# Side-chain replacements in a nanobody against a RICIN domain-containing protein

The target is a RICIN domain-containing protein from Actinomycetes.

Target sequence: MRLFVTTAALLLAGTGLLADAAGASAATSSRGPEAHSAAQSFNQIRNAAFSQCIDAPGGALNVQLRLAPCSRSTGTRLWTFVPTGAANTFFVVNRASGFCMEVNNGTSTPGETVDEFTCNGSAAEQWVAEGLTLRHAGTNQCLDTVGGRGSNLMQFTCGQAVPAGAQSWIIE

Starting nanobody, numbered sequentially along the chain: QVQLVESGGALVQPGGSLRLSCAASGFTVSDYAMRWYRQAPGKEREWVAGMPSFFDLTSYEDSVKGRFTISRDDARNTVYLQMNSLKPEDTAVYYCNVHTRDNYWGQGTQVTVSS

The two are predicted to dock like this:
Amino acid sequence: MRLFVTTAALLLAGTGLLADAAGASAATSSRGPEAHSAAQSFNQIRNAAFSQCIDAPGGALNVQLRLAPCSRSTGTRLWTFVPTGAANTFFVVNRASGFCMEVNNGTSTPGETVDEFTCNGSAAEQWVAEGLTLRHAGTNQCLDTVGGRGSNLMQFTCGQAVPAGAQSWIIE
Amino acid sequence: QVQLVESGGALVQPGGSLRLSCAASGFTVSDYAMRWYRQAPGKEREWVAGMPSFFDLTSYEDSVKGRFTISRDDARNTVYLQMNSLKPEDTAVYYCNVHTRDNYWGQGTQVTVSS
């Protein structure tokens, strides 16, 4: 499991040496031949600039994603990263809804909506994790916010976060 | 037109097992995220387990991990919840759920875990 796309990588470095030993498979959740129990780690995705977490309001199909107060008891604010097989590239799946984070790909214009949709494996649902950024594989733009706390998410030109940290996401 | 019908709820002793079924009509279960919820008396409905479309992936609320298993039978268009090592706190009405164009719920099936 490639989970060190986050600042939490520093927290894992000191004690992770025994992670491969036993059934405590926290670091890598590869499916193996008979991976019938697909217990996944679900994490909040926190915006560094605003200290709020990505929410899919109501877990609804096509709902626009937004920042909301972080809550590990709120399943619409918890996500798991599923490898696509390409380097650092993931589907981002909502715990409660089972939908995938996507850019509505009618346009590659900066500011286009980020929502959740039925998981289908398309490039619209694939995200490249690079440092603290999540770059959309189909449009090469980064996950960003429209404004401050409580605001909707959008894709925007990578490296043009306003304020600093608006395109920085901490998976925890 | 979309319908979900749960069955298999029963009274069972702690440590026992049950399998719940959710028979679906009006859509194909493999095309959508399928979910189980439960509601204990006096509490809000809470998510229990889910199975997104496309992936061979299942997800579980922390208190049921390792004890409950969601699965589906595409030939019967049916989703299951296998519940092992049942505890009194698992007592609830269990609901099957899907969001297609609209959000649909079954009628629920009662599970009671009591000695």

All structures and binding effects described here come from computation, and none has been measured.

## CDR2 and the neighbouring CDR1 position

The first mutant carries L57F in CDR2, where the binder's leucine rests against target Q40. The modelled interaction gets stronger. The pose shifts, and F57 keeps Q40 while also reaching target T80, V82 and V93, although binder P52 loses touch with V93. The larger ring probably covers a mostly nonpolar strand surface that leucine does not reach. This mutant becomes the working design.

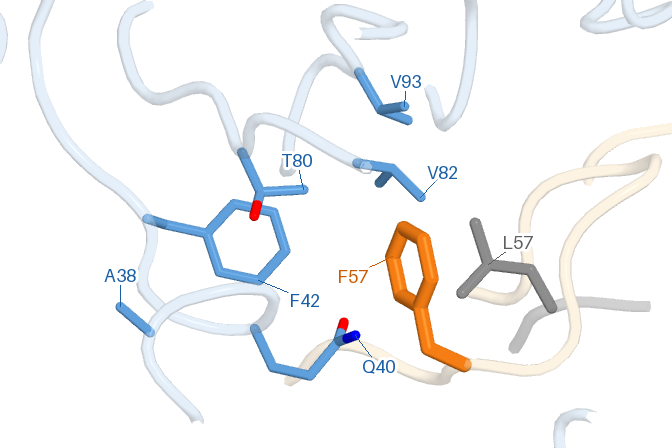
L57F beside target Q40, T80, V82 and V93, with the old side chain gray, the new one orange and the target's residues blue. Here and below, any dashes link polar atoms that lie close in one sampled model; the text goes by what most predictions agree on, which may be fewer bonds.

The next mutant combines R35G in CDR1 with F55W in CDR2. R35 lies against target S97 and hydrogen-bonds to its backbone, while F55 sits among target V82, F91, V93, C100 and C119. The predicted interaction is far weaker, and no reliable pose emerges. Glycine gives up the arginine's contacts, and tryptophan may crowd a hydrophobic patch, but their effects cannot be separated.

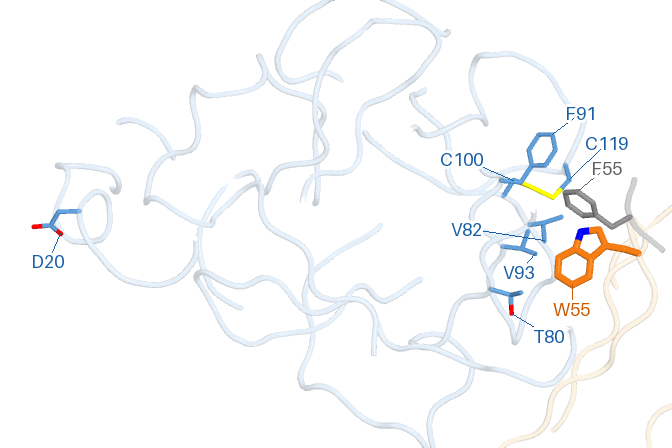
F55W with target V82, F91, V93, C100 and C119.

R35I, made alone, puts a branched hydrocarbon in place of the arginine that bonds to target S97. Modelled binding weakens sharply, leaving the nanobody without a dependable placement. Isoleucine's side chain cannot donate a hydrogen bond, and in this setting it apparently gains nothing to compensate.

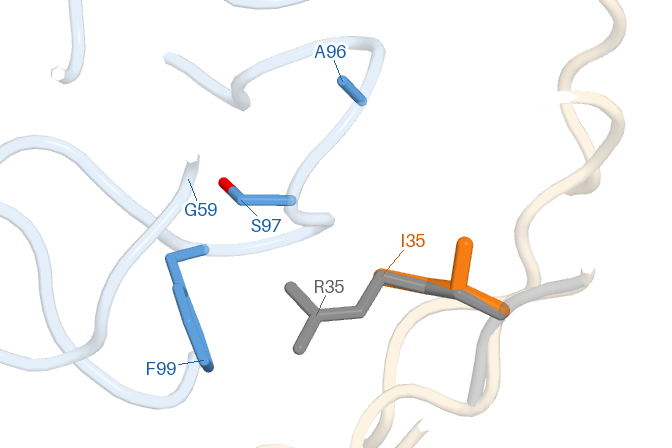
R35I laid onto the earlier design's pose, near target G59, A96, S97 and F99.

In CDR2, P52F replaces a proline that touches target G98. Here the computed interaction becomes much weaker, with no trustworthy pose. A bulky ring may be hard to accommodate while the surrounding binder residues stay as they are.

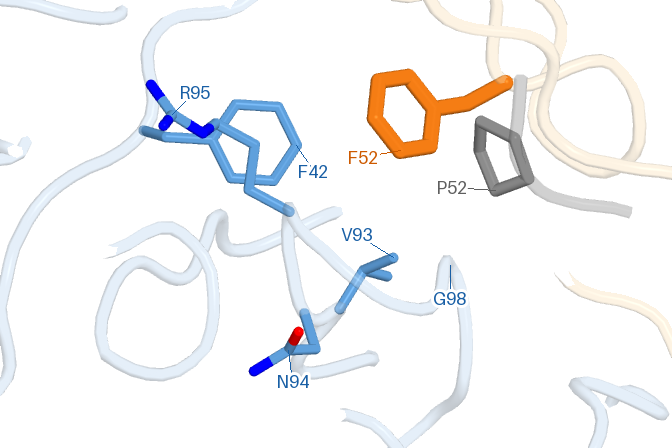
P52F with target F42, V93 and G98.

S53R and F57H come together. The binder's serine hydrogen-bonds to the backbone of target C119, and its phenylalanine covers target Q40, T80, V82 and V93. A large loss in predicted binding follows, and the complex cannot be placed with confidence. Arginine may be too long for the serine's niche, or histidine too polar for the valines; either could be responsible.

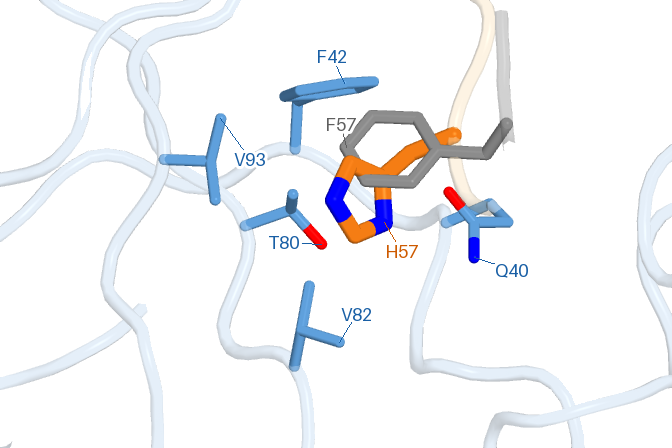
F57H laid onto the earlier design's pose, near target Q40, T80, V82 and V93.

## CDR3 and the target loop around L61

H99L alters a CDR3 histidine that packs against target A60, L61 and F99 and hydrogen-bonds to the L61 backbone. The modelled interaction gets much weaker, and the pose is unresolved. Leucine could suit these nonpolar neighbours, but it lacks the ring nitrogens that let histidine bond to a backbone.

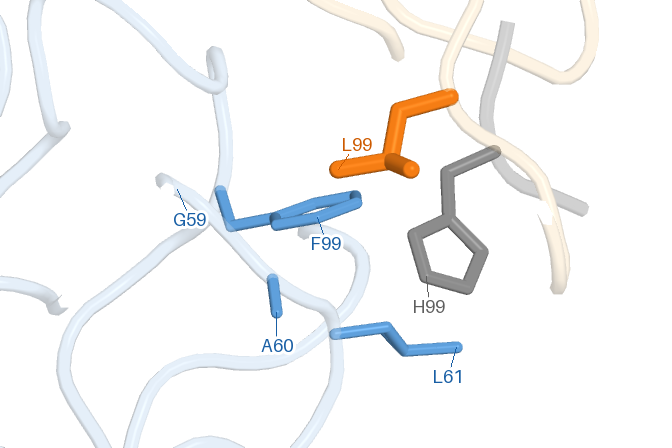
H99L with target G59, A60, L61 and F99.

H99V puts a shorter, branched residue in place of the same histidine, against target A60, L61 and F99. Predicted binding falls steeply, again without a credible pose. Together, the leucine and valine results suggest that hydrophobicity is not enough here, and that histidine's flat shape or hydrogen bonding matters.

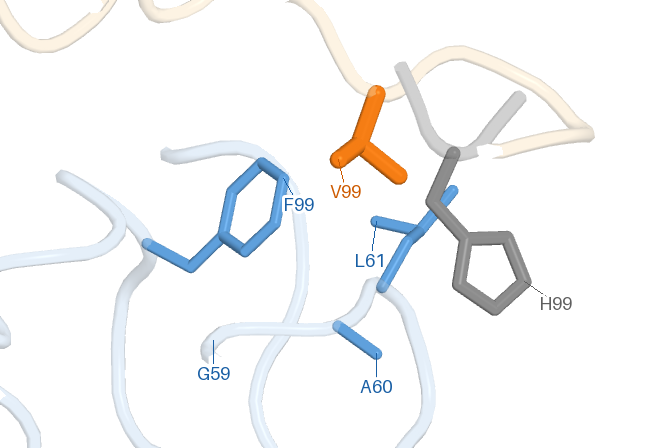
H99V with target G59, A60, L61 and F99.

## Contacts around target C119 and S97

S53D introduces a negative charge where the binder's serine bonds to the backbone of target C119. The computed interaction is far weaker, and no convincing arrangement is found. Aspartate is larger, costs more to strip of water and cannot normally donate a hydrogen bond as a hydroxyl does, any of which might explain the loss.

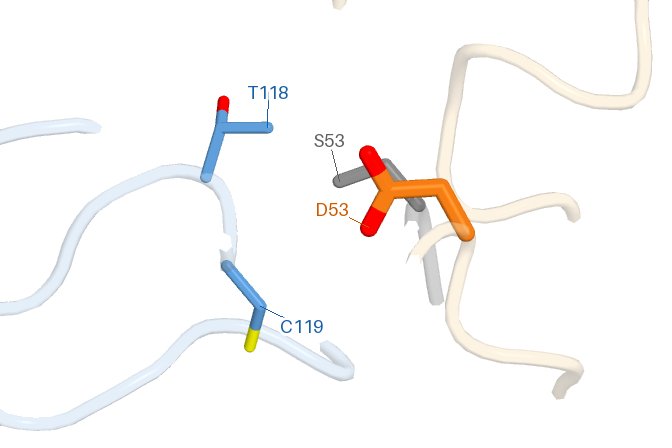
S53D with target T118 and C119.

Another mutant pairs R35D with F55Y. It reverses the charge of the binder residue bonded to target S97 and adds a hydroxyl to the ring lying among target V82, F91, V93, C100 and C119. Much of the modelled interaction is lost, along with any reliable pose. Aspartate cannot reproduce arginine's bond, and the hydroxyl may be unwelcome in a nonpolar patch, but neither is tested alone.

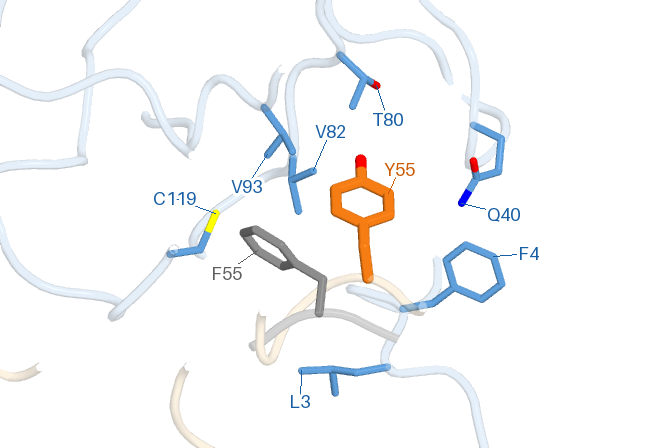
F55Y with target T80, V82, V93 and C119.

R35Y with S53A replaces the binder residues that bond to the target backbone at S97 and C119, respectively. The prediction is a much weaker interaction with an uncertain placement. Disturbing both polar attachments is a plausible cause, though the share of each is unknown. The working design still carries only L57F.

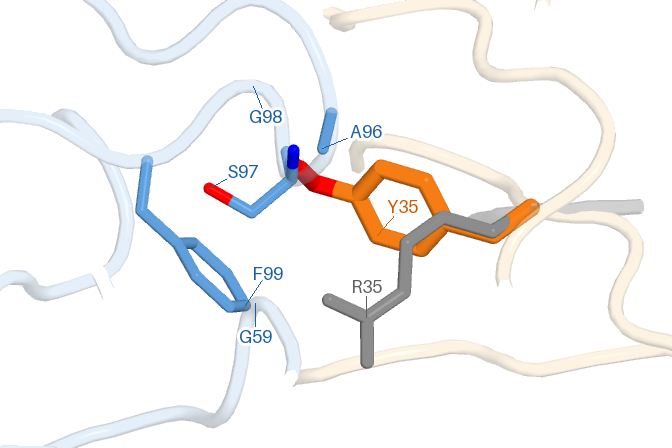
R35Y with target G59, A96, S97 and F99.

## The surface from target F42 to G98

S59A removes a hydroxyl in CDR2. In the working design, this serine touches target F42 and hydrogen-bonds to the backbone of target R95. The modelled interaction strengthens. The pose shifts, and A59 stays against F42 without the hydrogen bond. A methyl group may suit the aromatic neighbour better, and the bond may have been worth little once the cost of shedding water is counted. S59A joins L57F in the working design.

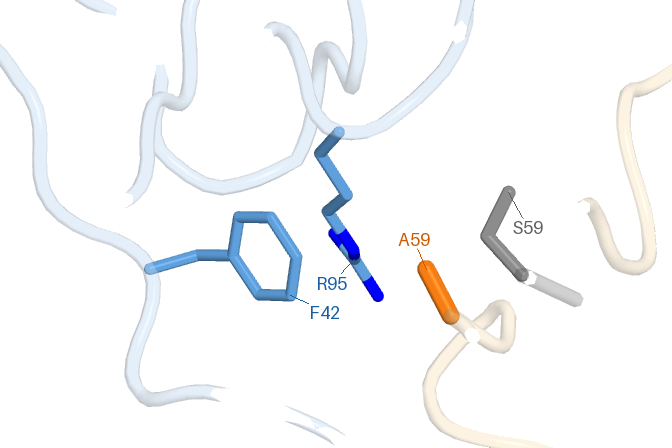
S59A with target F42 and R95.

R35I is now made on this background, where the binder's arginine packs on target S97 and bonds to the backbones of both G59 and S97. Predicted binding is once more far weaker, with no settled pose. The arginine seems to hold these target loops in a way that isoleucine, without other changes, cannot.

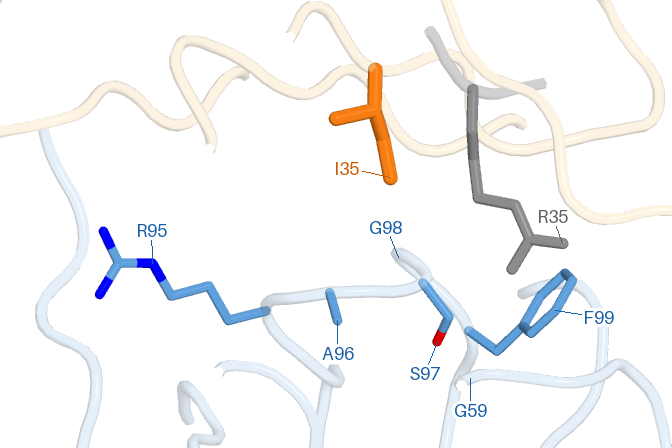
R35I with target G59, A96, S97 and F99.

P52F is also made on the new working design, whose proline still touches target G98. The computed interaction weakens greatly, though this time a shifted pose can be read. F52 reaches target F42 and V93 as well as G98, and binder H99 gains packing and a backbone hydrogen bond at target G59. However, binder A33 leaves G98, and R35 trades its bonds to target G59 and S97 for one to A96. The ring finds nonpolar partners, but perhaps in a pose that suits the arginine poorly.

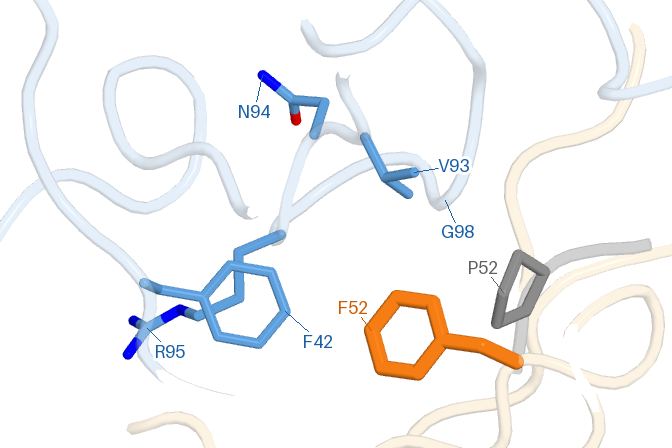
P52F with target F42, V93 and G98.

The next mutant carries R35I and P52F together, replacing both the arginine bonded to target G59 and S97 and the proline on target G98. The modelled interaction gets much stronger. In the shifted pose, I35 packs on target A96, and F52 lies against F42, V93 and G98. Binder H99 packs on target G59 and bonds to its backbone. The framework residue W47 moves its backbone hydrogen bond from target A96 to R95 and no longer packs on A96, while binder A33 leaves G98.

Each replacement alone greatly weakens predicted binding on this same background, so the gain belongs to the pair. A likely reading is that F52 favors a pose in which compact isoleucine fits better than long, charged arginine, whereas with P52 the arginine's bonds are still needed. Both replacements enter the working design.

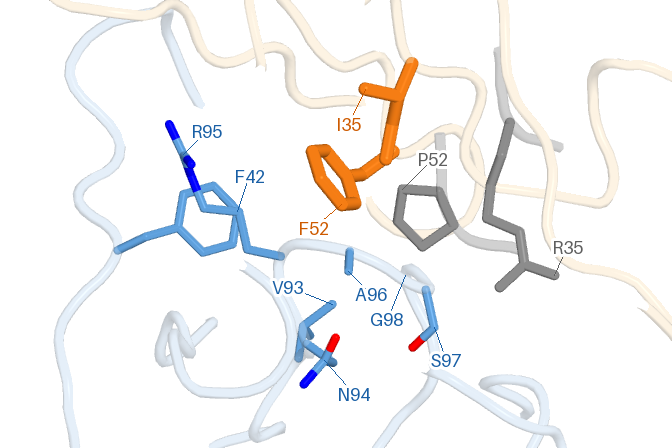
P52F and R35I with target F42, V93, A96, S97 and G98.

## CDR2 beside target H36 and Q40

D56G and F57L are made together in CDR2. D56 only grazes target H36, while F57 now packs against target H36, Q40, F42 and V82. The modelled interaction gets weaker. The pose shifts, G56 has no lasting contact, and L57 keeps Q40 and V82 but loses H36 and F42. The reduced coverage agrees with the earlier comparison of leucine and phenylalanine, although glycine may also loosen the loop.

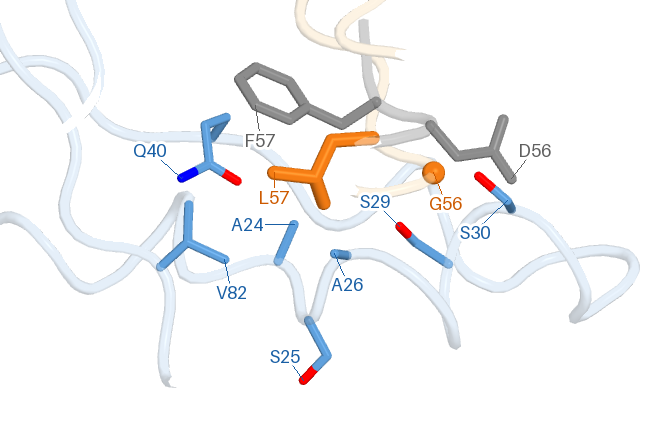
F57L and D56G with target Q40 and V82.

F57N substitutes a small polar amide for the ring that spans target H36, Q40, F42 and V82. Predicted binding drops a long way, and no dependable pose remains. Asparagine probably offers too little nonpolar surface for this broad patch, so the working design keeps F57.

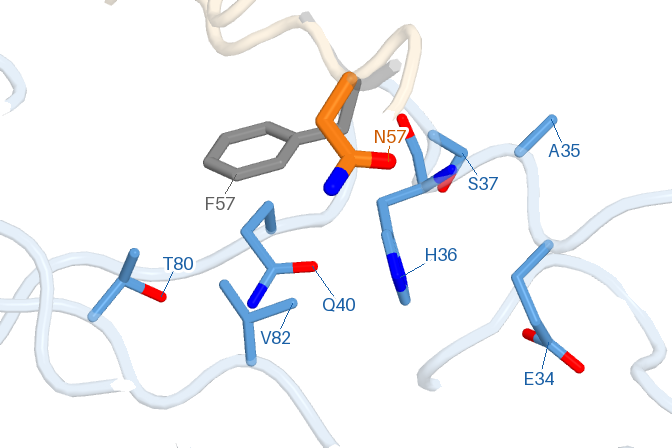
F57N laid onto the earlier design's pose, near target H36, Q40 and V82.

## What the predictions favor against this target

The best design overall carries R35I, P52F, L57F and S59A. Its interface is modelled with confidence, and its predicted interaction is far stronger than that of the starting nanobody.

Final sequence: QVQLVESGGALVQPGGSLRLSCAASGFTVSDYAMIWYRQAPGKEREWVAGMFSFFDFTAYEDSVKGRFTISRDDARNTVYLQMNSLKPEDTAVYYCNVHTRDNYWGQGTQVTVSS

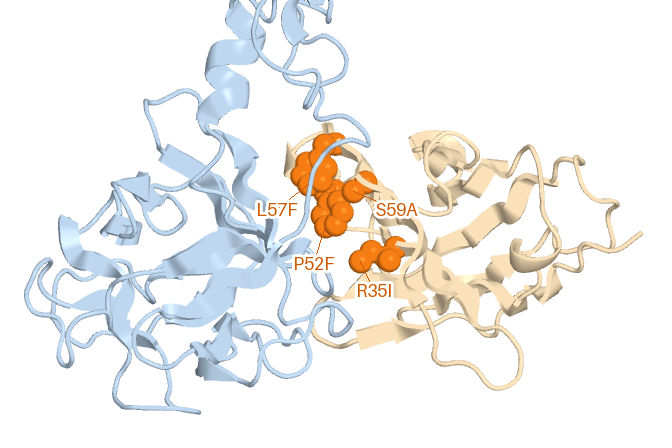
The whole final complex, with the target pale blue, the binder pale orange and the side chains that differ from the start as orange spheres.

The predictions favor an aromatic CDR2 spread over the target's nonpolar surface. Binder F52 covers target F42, V93 and G98, while F57 covers H36, Q40, F42 and V82. F55 sits among target V82, F91, V93, C100 and C119, and F54 lies along C119, N120 and G121. Phenylalanine has the most direct support at position 57. Position 55 is changed only alongside other replacements, and position 54 is never varied.

Around these rings, the models prefer alanine to serine at binder position 59, and isoleucine at position 35 provided that F52 accompanies it. Polar contacts complete the interface. Binder H99 bonds to the backbones of target G59 and A96 and packs on G59, S97 and F99. In the framework, W47 packs on target F42 and R95 and bonds to the R95 backbone, while E61 forms a salt bridge with R95.

The predictions argue against a small polar residue at binder position 57 and, on the earlier background where they are tested, against aliphatic residues at 99 and aspartate at 53. They also disfavor making either R35I or P52F without the other, so these positions are best chosen together.